User: The target is a DUF2089 domain-containing protein from Lacticaseibacillus. Its largely helical site mixes arginines and an aspartate with exposed hydrophobic side chains. How does an antibody Fv cover the greasy parts while accommodating the charges?

Target: MTLNPILLLDEDDQEFVRQFVLSSGSLKKLSEKYSVSYPTIRLRLDRVIRKLKAAELDQKNKFQVSIMQMIIDDKFDLALAQEIIQKYKETTND

Starting design: VH: QVQLVQSGAEVKKPGSSVKVSCKASGYTFTNDLIEWVRQAPGQGLEWMGIIDPGDDYTDYNQRFKGRVTITADESTSTAYMELSSLRSEDTAVYYCARAISSLDNTESLWGQGTLVTVSS VL: DIVMTQTPLSLSVTPGQPASISCRSSQSLPPVFGINTLHWYLQKPGQSPQLLIYEVSNRASGVPDRFSGSGSGTDFTLKISRVEAEDVGVYYCMQRLLNDLTFGQGTKLEIK

This is the structural model for those sequences.
């Protein structure tokens, strides 16, 4: 089970996502609320999106490492671990 | 190939309007903002306005507000800048440019420029 | 409007020598959300402008490392460690702290 990537953002980025949702996804309203330029808000959003994509990728790698550790610890056989990893890859649409 | 291609040069009379097109290709049109900038002969760069094609947001340099309309057609990946009530001082090269707001790209992208000449 | 003042307006440099261009804003340009709003463009003769440095100090894609930017507050500097013939053109600083975007008046770089 993977964590919601939003939870992997730092506090400031999580707050930005919260405010974005509360503004009904309106970057114009958000720029007015923060008294900053629209392109600055758009760039801020783009940075958060980039971090979310990176967090999703990192979780995929950590999941695979955790499953392989369970093989080493004799909790899974290799065939079952490979099937689990393949199923996970199918759900992450990568 | 990522590019912005603008419409050709135009000669206009004072009091008329001009509409310059800027066709984007090689990237997702709605992911980035488009700026419009002009340059009078022998002069520096002057910002005209910006559009977010993905969010129906526009903003204009107050010096042009009322004469400039910037639009985008998502279906053709084309932005437009229309300048009305033309004067001789509006003779310039008009550029479109992708703003620095790309998720994956810090690459400079400007159109080739469109010369608009306003003369009687 | 935030006025951007460049010095010098013209610069003649021997190839291989350093060059320095100053850009001063009429008001402070602090980062907003950690985002710097001061950028540099180069317009080579007969060409469209191209992004050179973004957010004060970051080189745009394909820009040689002989170009560097620095500064904060109201004072910003573009440096070229060794000028080459291909560096000729007009250099502009540009800011977008608020909704309005403004350019400096440009600095023409020529080879001596």
């Amino acid at each position: 089970m993977t964590l919601n990537p939003i939870l992997l953002l730092d506090e400031d980025d999580q707050e930005f996502v919260r405010q974005f949702v509360l503004s009904s996804g309106s970057l114009k309203k958000l720029s007015e609320k923060y008294s900053v330029s629209y392109p600055t808000i758009r760039l801020r959003l783009d940075r958060v999106i980039r971090k979310l994509k990176a967090a999703e990728l990192d979780q995929k790698n950590k999941f695979q490492v955790s499953i392989m550790q369970m093989i080493i610890d004799d909790k899974f056989d290799l065939a079952l671990a490979q099937e689990i990893i393949q199923k996970y890859k199918e759900t992450t649409n990568d | 190939q990522v590019q912005l291609v603008q419409s050709g040069a135009e000669v206009k009379k004072p009091g008329s309007s001009v509409k310059v097109s800027c066709k984007a290709s090689g990237y997702t049109f709605t992911n980035d903002l488009i700026e419009w900038v002009r340059q009078a002969p022998g002069q520096g760069l002057e910002w005209m306005g910006i559009i977010d094609p993905g969010d129906d947001y526009t903003d204009y340099n107050q010096r042009f507000k009322g004469r400039v309309t910037i639009t985008a057609d998502e279906s053709t990946s084309t932005a437009y800048m229309e300048l009305s009530s033309l004067r001789s001082e509006d003779t310039a090269v008009y550029y479109c440019a992708r703003a620095i707001s790309s998720l994956d790209n810090t690459e400079s992208l400007w159109g080739q420029g469109t010369l608009v000449t306003v003369s009687s | 409007d935030i006025v951007m003042t460049q010095t010098p307006l013209s610069l003649s440099v021997t190839p291989g020598q350093p060059a320095s261009i100053s850009c001063r804003s009429s008001q402070s340009l602090p980062p907003v959300f950690g985002i710097n709003t001061l950028h540099w463009y180069l317009q080579k003769p007969g060409q469209s402008p191209q992004l050179l440095i973004y957010e004060v100090s970051n080189r745009a894609s394909g820009v040689p490392d002989r170009f560097s930017g620095s500064g904060s507050g109201t004072d910003f500097t573009l440096k070229i460690s060794r000028v080459e013939a291909e560096d000729v053109g007009v250099y502009y600083c540009m800011q977008r702290l608020l909704n309005d975007l403004t350019f400096g008046q440009g600095t023409k770089l020529e080879i001596k």

Reply: We can compare variants step by step. All structures and binding outcomes here are computed, not measured. Numbering is sequential along each chain; binder residues are marked heavy or light, and the rest are the target's.

User: Light T37 only grazes T40. What does light T37->L do?

Reply: The modelled interaction stays about the same, so threonine remains. Leucine also just grazes T40, suggesting a peripheral position.

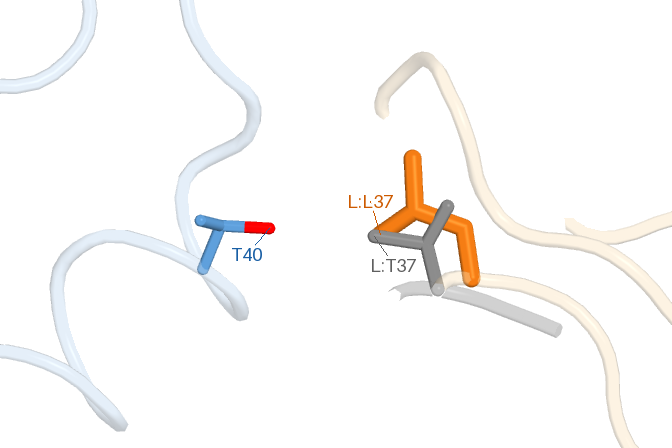
Light T37->L beside target T40, with the old side chain gray, the new one orange and target residues blue. Here and below, any dashes link polar atoms that lie close in one sampled model; the text goes by what most predictions agree on, which may be fewer bonds.

User: Light F33 rests against Y34, V36, I41 and R44. What about light F33->L?

Reply: The modelled interaction gets stronger, making this the best design so far. Leucine contacts F16, Y34 and R44, with a backbone hydrogen bond to R44. Other contacts shift too, with heavy Y57 reaching K28. The smaller side chain may let the loop settle better.

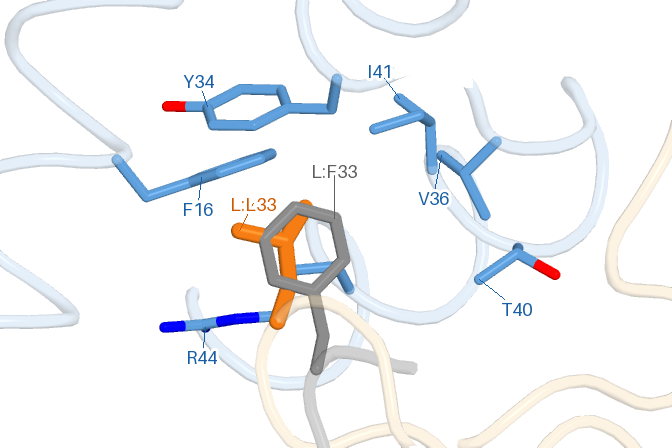
Light F33->L among target F16, Y34, V36, I41 and R44.

User: Heavy Y57 contacts K28 and Y38, heavy S102 hydrogen-bonds to the backbone of L43 and R47, and light G34 has a backbone hydrogen bond to R47. What if heavy Y57->L, heavy S102->T and light G34->P come together?

Reply: The modelled interaction is far weaker, and they are dropped. No reliable pose emerges. Proline lacks glycine's flexibility and backbone NH, a possible cause, but no substitution is isolated.

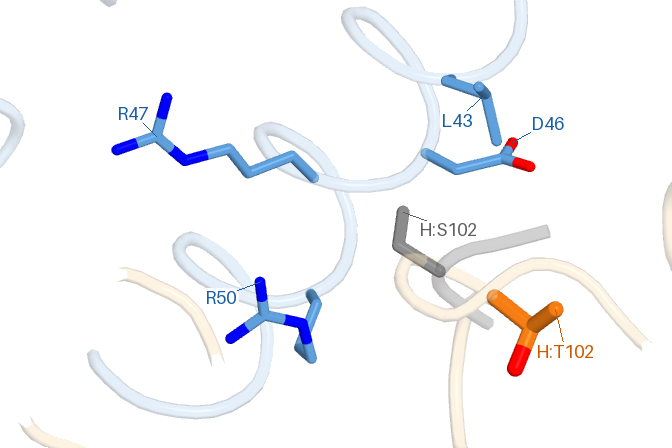
Heavy S102->T near target L43, D46, R47 and R50.

User: Heavy D52 lies against Y38, hydrogen-bonds to it and forms a salt bridge with R42. How does heavy D52->Y fare?

Reply: It weakens the modelled interaction, so aspartate stays. Tyrosine touches both residues, but that apparently cannot replace the lost hydrogen bond and charge pairing.

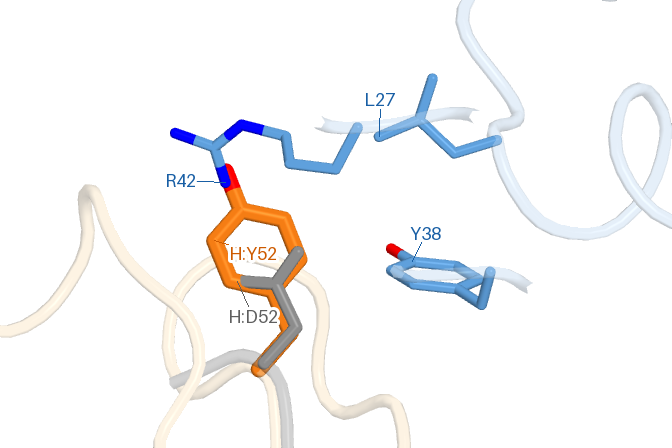
Heavy D52->Y near target L27, Y38 and R42.

User: Heavy D55 also hydrogen-bonds to Y38, and light V32 touches V36. What about heavy D52->I, heavy D55->W and light V32->L?

Reply: This step gives a far weaker modelled interaction and is set aside. The binder cannot be placed with confidence. Removing both carboxylates near Y38 and R42 may contribute, though the effects cannot be separated.

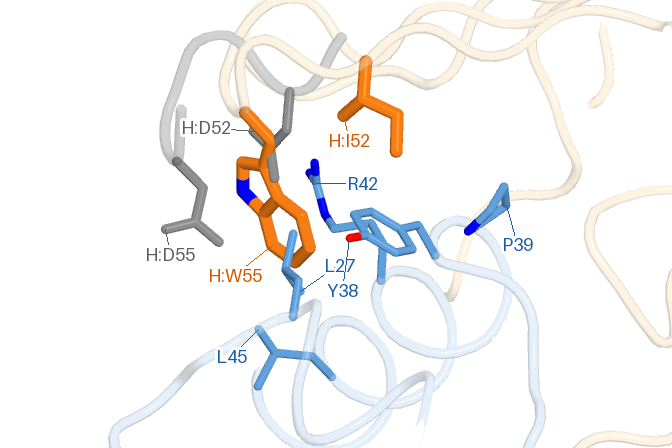
Heavy D52->I and heavy D55->W near target Y38, P39 and R42.

User: And heavy Y57->W, where tyrosine spans K28 and Y38?

Reply: The modelled interaction gets weaker, and tyrosine is retained. Tryptophan keeps Y38 but loses K28, perhaps because its larger ring sits differently.

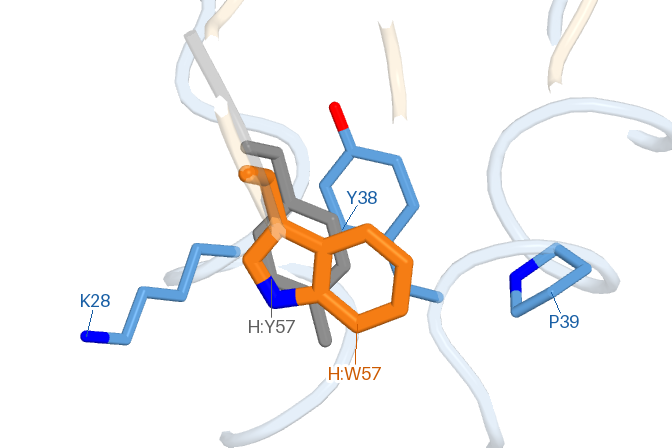
Heavy Y57->W near target K28, Y38 and P39.

User: Heavy T30 brushes R42. Does heavy T30->H matter?

Reply: It leaves the modelled interaction essentially unchanged and is not kept. Histidine finds no lasting contact, probably because it lies at the rim.

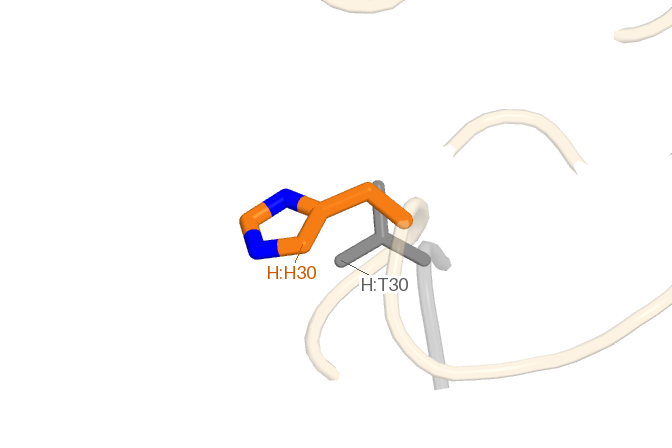
Heavy T30->H, with no target residue close enough to draw.

User: Light L33 contacts F16, Y34 and R44; light I35 contacts T40, L43, R44 and R47; light L101 skims S37 and P39. What follows from light L33->N, light I35->D and light L101->Y?

Reply: The modelled interaction becomes far weaker, so none carries forward. There is no dependable pose to inspect. Burying aspartate where isoleucine covered L43 could be costly even with arginines nearby, but that is conjecture.

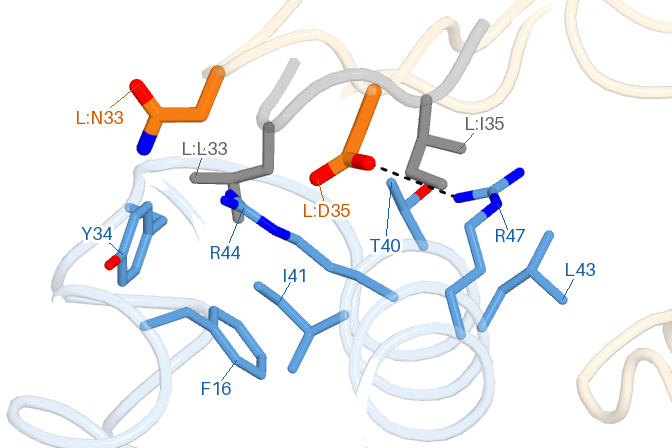
Light L33->N and light I35->D near target F16, Y34, L43, R44 and R47.

User: What about light L33->N alone, replacing that same leucine?

Reply: The modelled interaction holds about level, and leucine stays. Asparagine loses F16 and Y34 but keeps the R44 contact and backbone hydrogen bond. That bond, absent with phenylalanine, may matter more than hydrophobicity. The previous step's loss therefore probably involves its other substitutions.

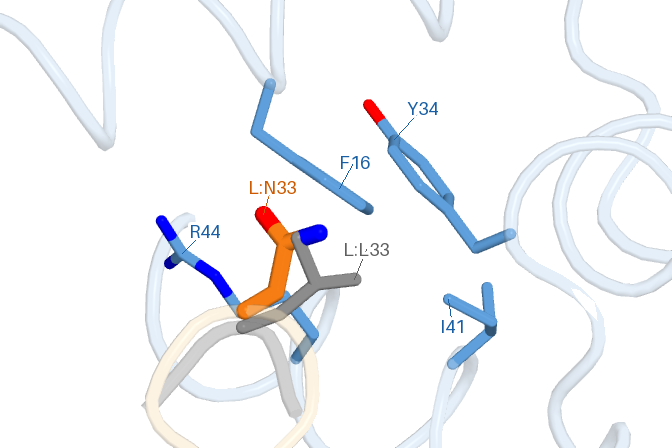
Light L33->N among target F16, Y34, I41 and R44.

User: Heavy L33 sits against Y38, P39 and R42, while light E55 touches L43 and pairs with R47. How about heavy L33->E and light E55->Y, plus light L101->W beside S37 and P39?

Reply: Together they weaken the modelled interaction greatly and are discarded. No pose is trustworthy. A charge against the Y38 and P39 rings may be unfavorable, but either new aromatic could also interfere.

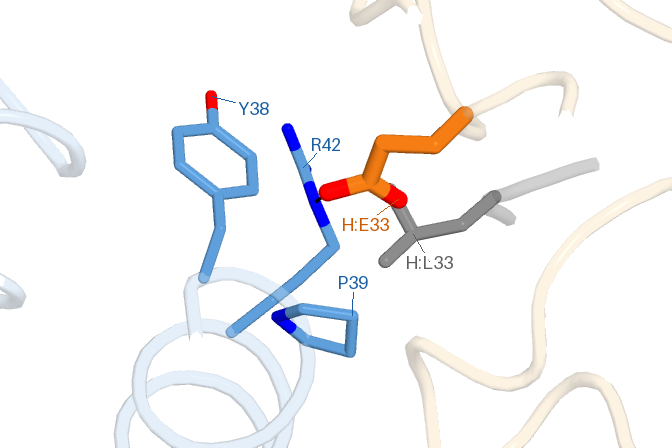
Heavy L33->E near target Y38, P39 and R42.

User: Heavy D55 hydrogen-bonds to Y38, heavy S101 to D46, and heavy S102 to the target backbone. What do heavy D55->I, heavy S101->K and heavy S102->Y do?

Reply: The modelled interaction hardly moves, so the best design so far stands. Isoleucine grazes Y38 and lysine has no stable partner, while tyrosine lies along L43, D46, R47 and R50 and hydrogen-bonds to R47. Gains and losses may cancel.

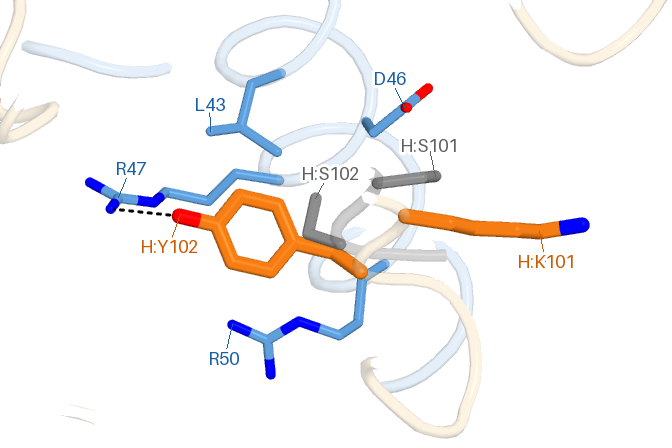
Heavy S102->Y and heavy S101->K near target L43, D46, R47 and R50.

User: Light N99 touches S37 and hydrogen-bonds to the Y38 backbone. What happens with light N99->S?

Reply: The modelled interaction strengthens, and serine is carried forward. It loses the hydrogen bond and only brushes S37, so the contacts do not explain the gain.

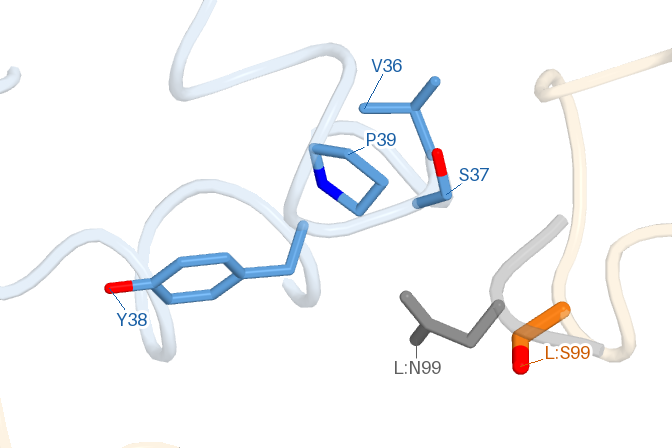
Light N99->S near target V36, S37, Y38 and P39.

User: In this design, heavy S102 just skims D46 and R50. What about heavy S102->Y alone?

Reply: A stronger modelled interaction makes this the best design so far. Tyrosine lies against L43, D46 and R47, and heavy N105 gains a hydrogen bond to R50. The ring probably covers helix surface that serine cannot, a benefit its earlier companion substitutions may have masked.

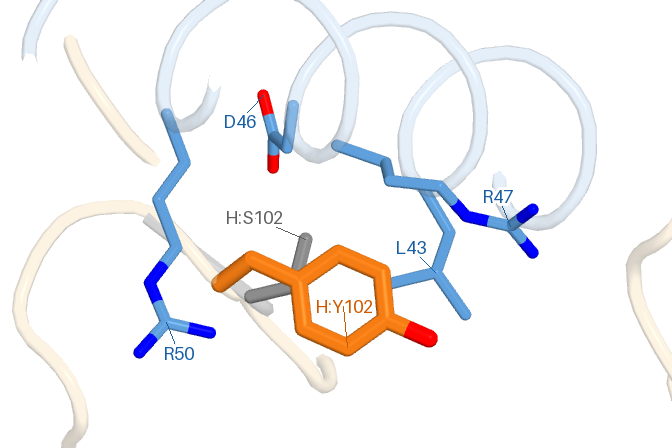
Heavy S102->Y near target L43, D46, R47 and R50.

User: Heavy D32 sits near the like-charged D46, light R96 makes backbone hydrogen bonds to S37 and T40, and light D100 has no regular target contact. What of heavy D32->H, light R96->S and light D100->P?

Reply: The modelled interaction gets stronger, and all three are kept. Histidine grazes R42, serine keeps the backbone bonds and adds a hydrogen bond to T40, and proline makes no lasting contact. Heavy Y102 gains R50 and light L101 gains P39, while the polar links from heavy D55 to Y38, heavy N105 to R50 and light E55 to R47 disappear. Reduced repulsion and the new bond may help, but no single substitution can be credited.

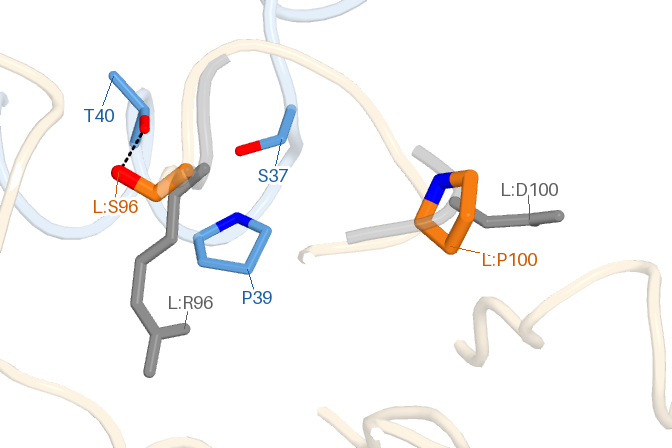
Light R96->S and light D100->P near target S37, P39 and T40.

User: How does heavy L33->F fare, where leucine meets Y38, P39 and R42?

Reply: It makes the modelled interaction far weaker, so leucine remains. Phenylalanine touches the same residues, but heavy Y57 loses K28. Crowding is plausible, though the contacts alone do not explain so large a loss.

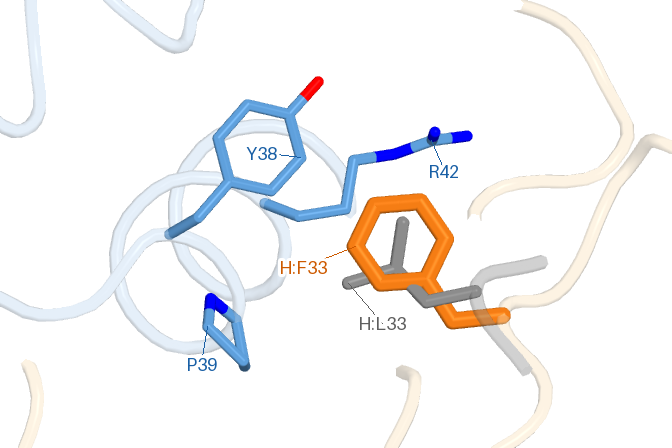
Heavy L33->F near target Y38, P39 and R42.

User: Light L98 has glancing contact with S35 and S37. And light L98->Q?

Reply: There is little change in the modelled interaction, and it is not adopted. Glutamine hydrogen-bonds to the S35 backbone, perhaps merely replacing a bond to water.

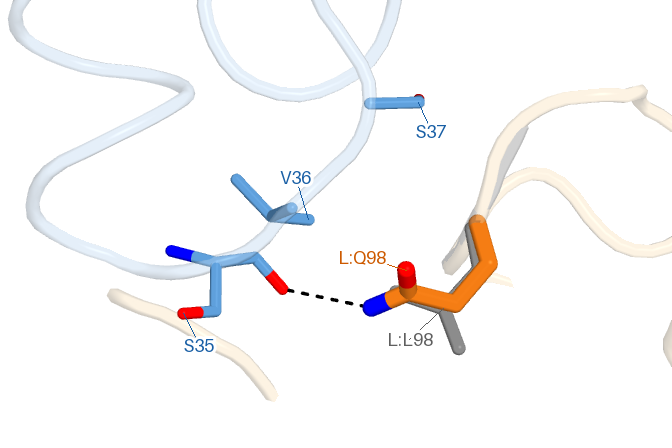
Light L98->Q near target S35, V36 and S37.

User: Heavy I50 rests on Y38 and P39. What does heavy I50->L do?

Reply: The modelled interaction is about as strong as before, so isoleucine stays. Leucine keeps only P39, suggesting that this position's Y38 contact adds little.

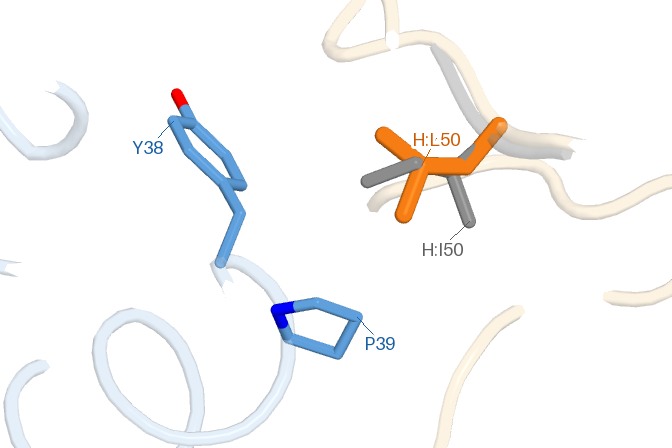
Heavy I50->L beside target Y38 and P39.

User: Which design is best overall?

Reply: It carries light F33->L, light R96->S, light N99->S, light D100->P, heavy D32->H and heavy S102->Y. Its modelled interaction is far stronger than the starting design's, and its interface is confidently predicted.

Final design: VH: QVQLVQSGAEVKKPGSSVKVSCKASGYTFTNHLIEWVRQAPGQGLEWMGIIDPGDDYTDYNQRFKGRVTITADESTSTAYMELSSLRSEDTAVYYCARAISYLDNTESLWGQGTLVTVSS VL: DIVMTQTPLSLSVTPGQPASISCRSSQSLPPVLGINTLHWYLQKPGQSPQLLIYEVSNRASGVPDRFSGSGSGTDFTLKISRVEAEDVGVYYCMQSLLSPLTFGQGTKLEIK

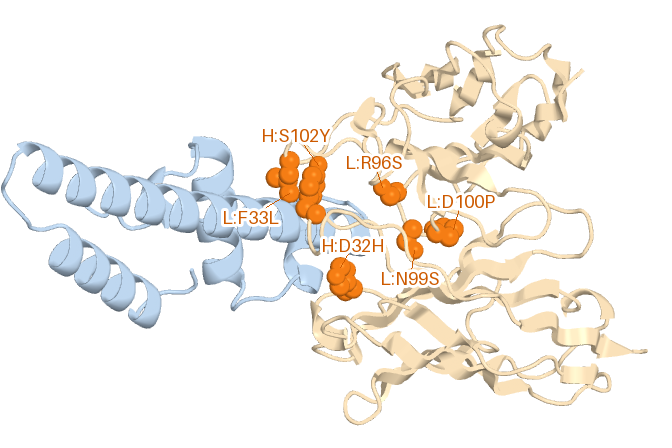
The final complex, with the target pale blue, the binder pale orange and side chains that differ from the start as orange spheres.

User: So what does this target want from a binder?

Reply: Around Y38, P39 and R42, the predictions favor a close fit: aspartate at heavy 52 for its hydrogen bond and salt bridge, leucine at heavy 33, tyrosine at heavy 57, and isoleucine or leucine at heavy 50. Along the helix from L43 to R50, they favor tyrosine at heavy 102, with heavy S101 bonding to D46 and light I35 covering L43.

At light 33, leucine or asparagine is preferred to phenylalanine, probably for the backbone bond to R44. Near S37, serine is favored at light 99 and possibly at light 96.

The predictions argue against larger aromatics at heavy 33, 52 and 57. Less certainly, since these were changed only in combinations, they discourage proline at light 34 and acidic side chains at light 35, heavy 32 and heavy 33.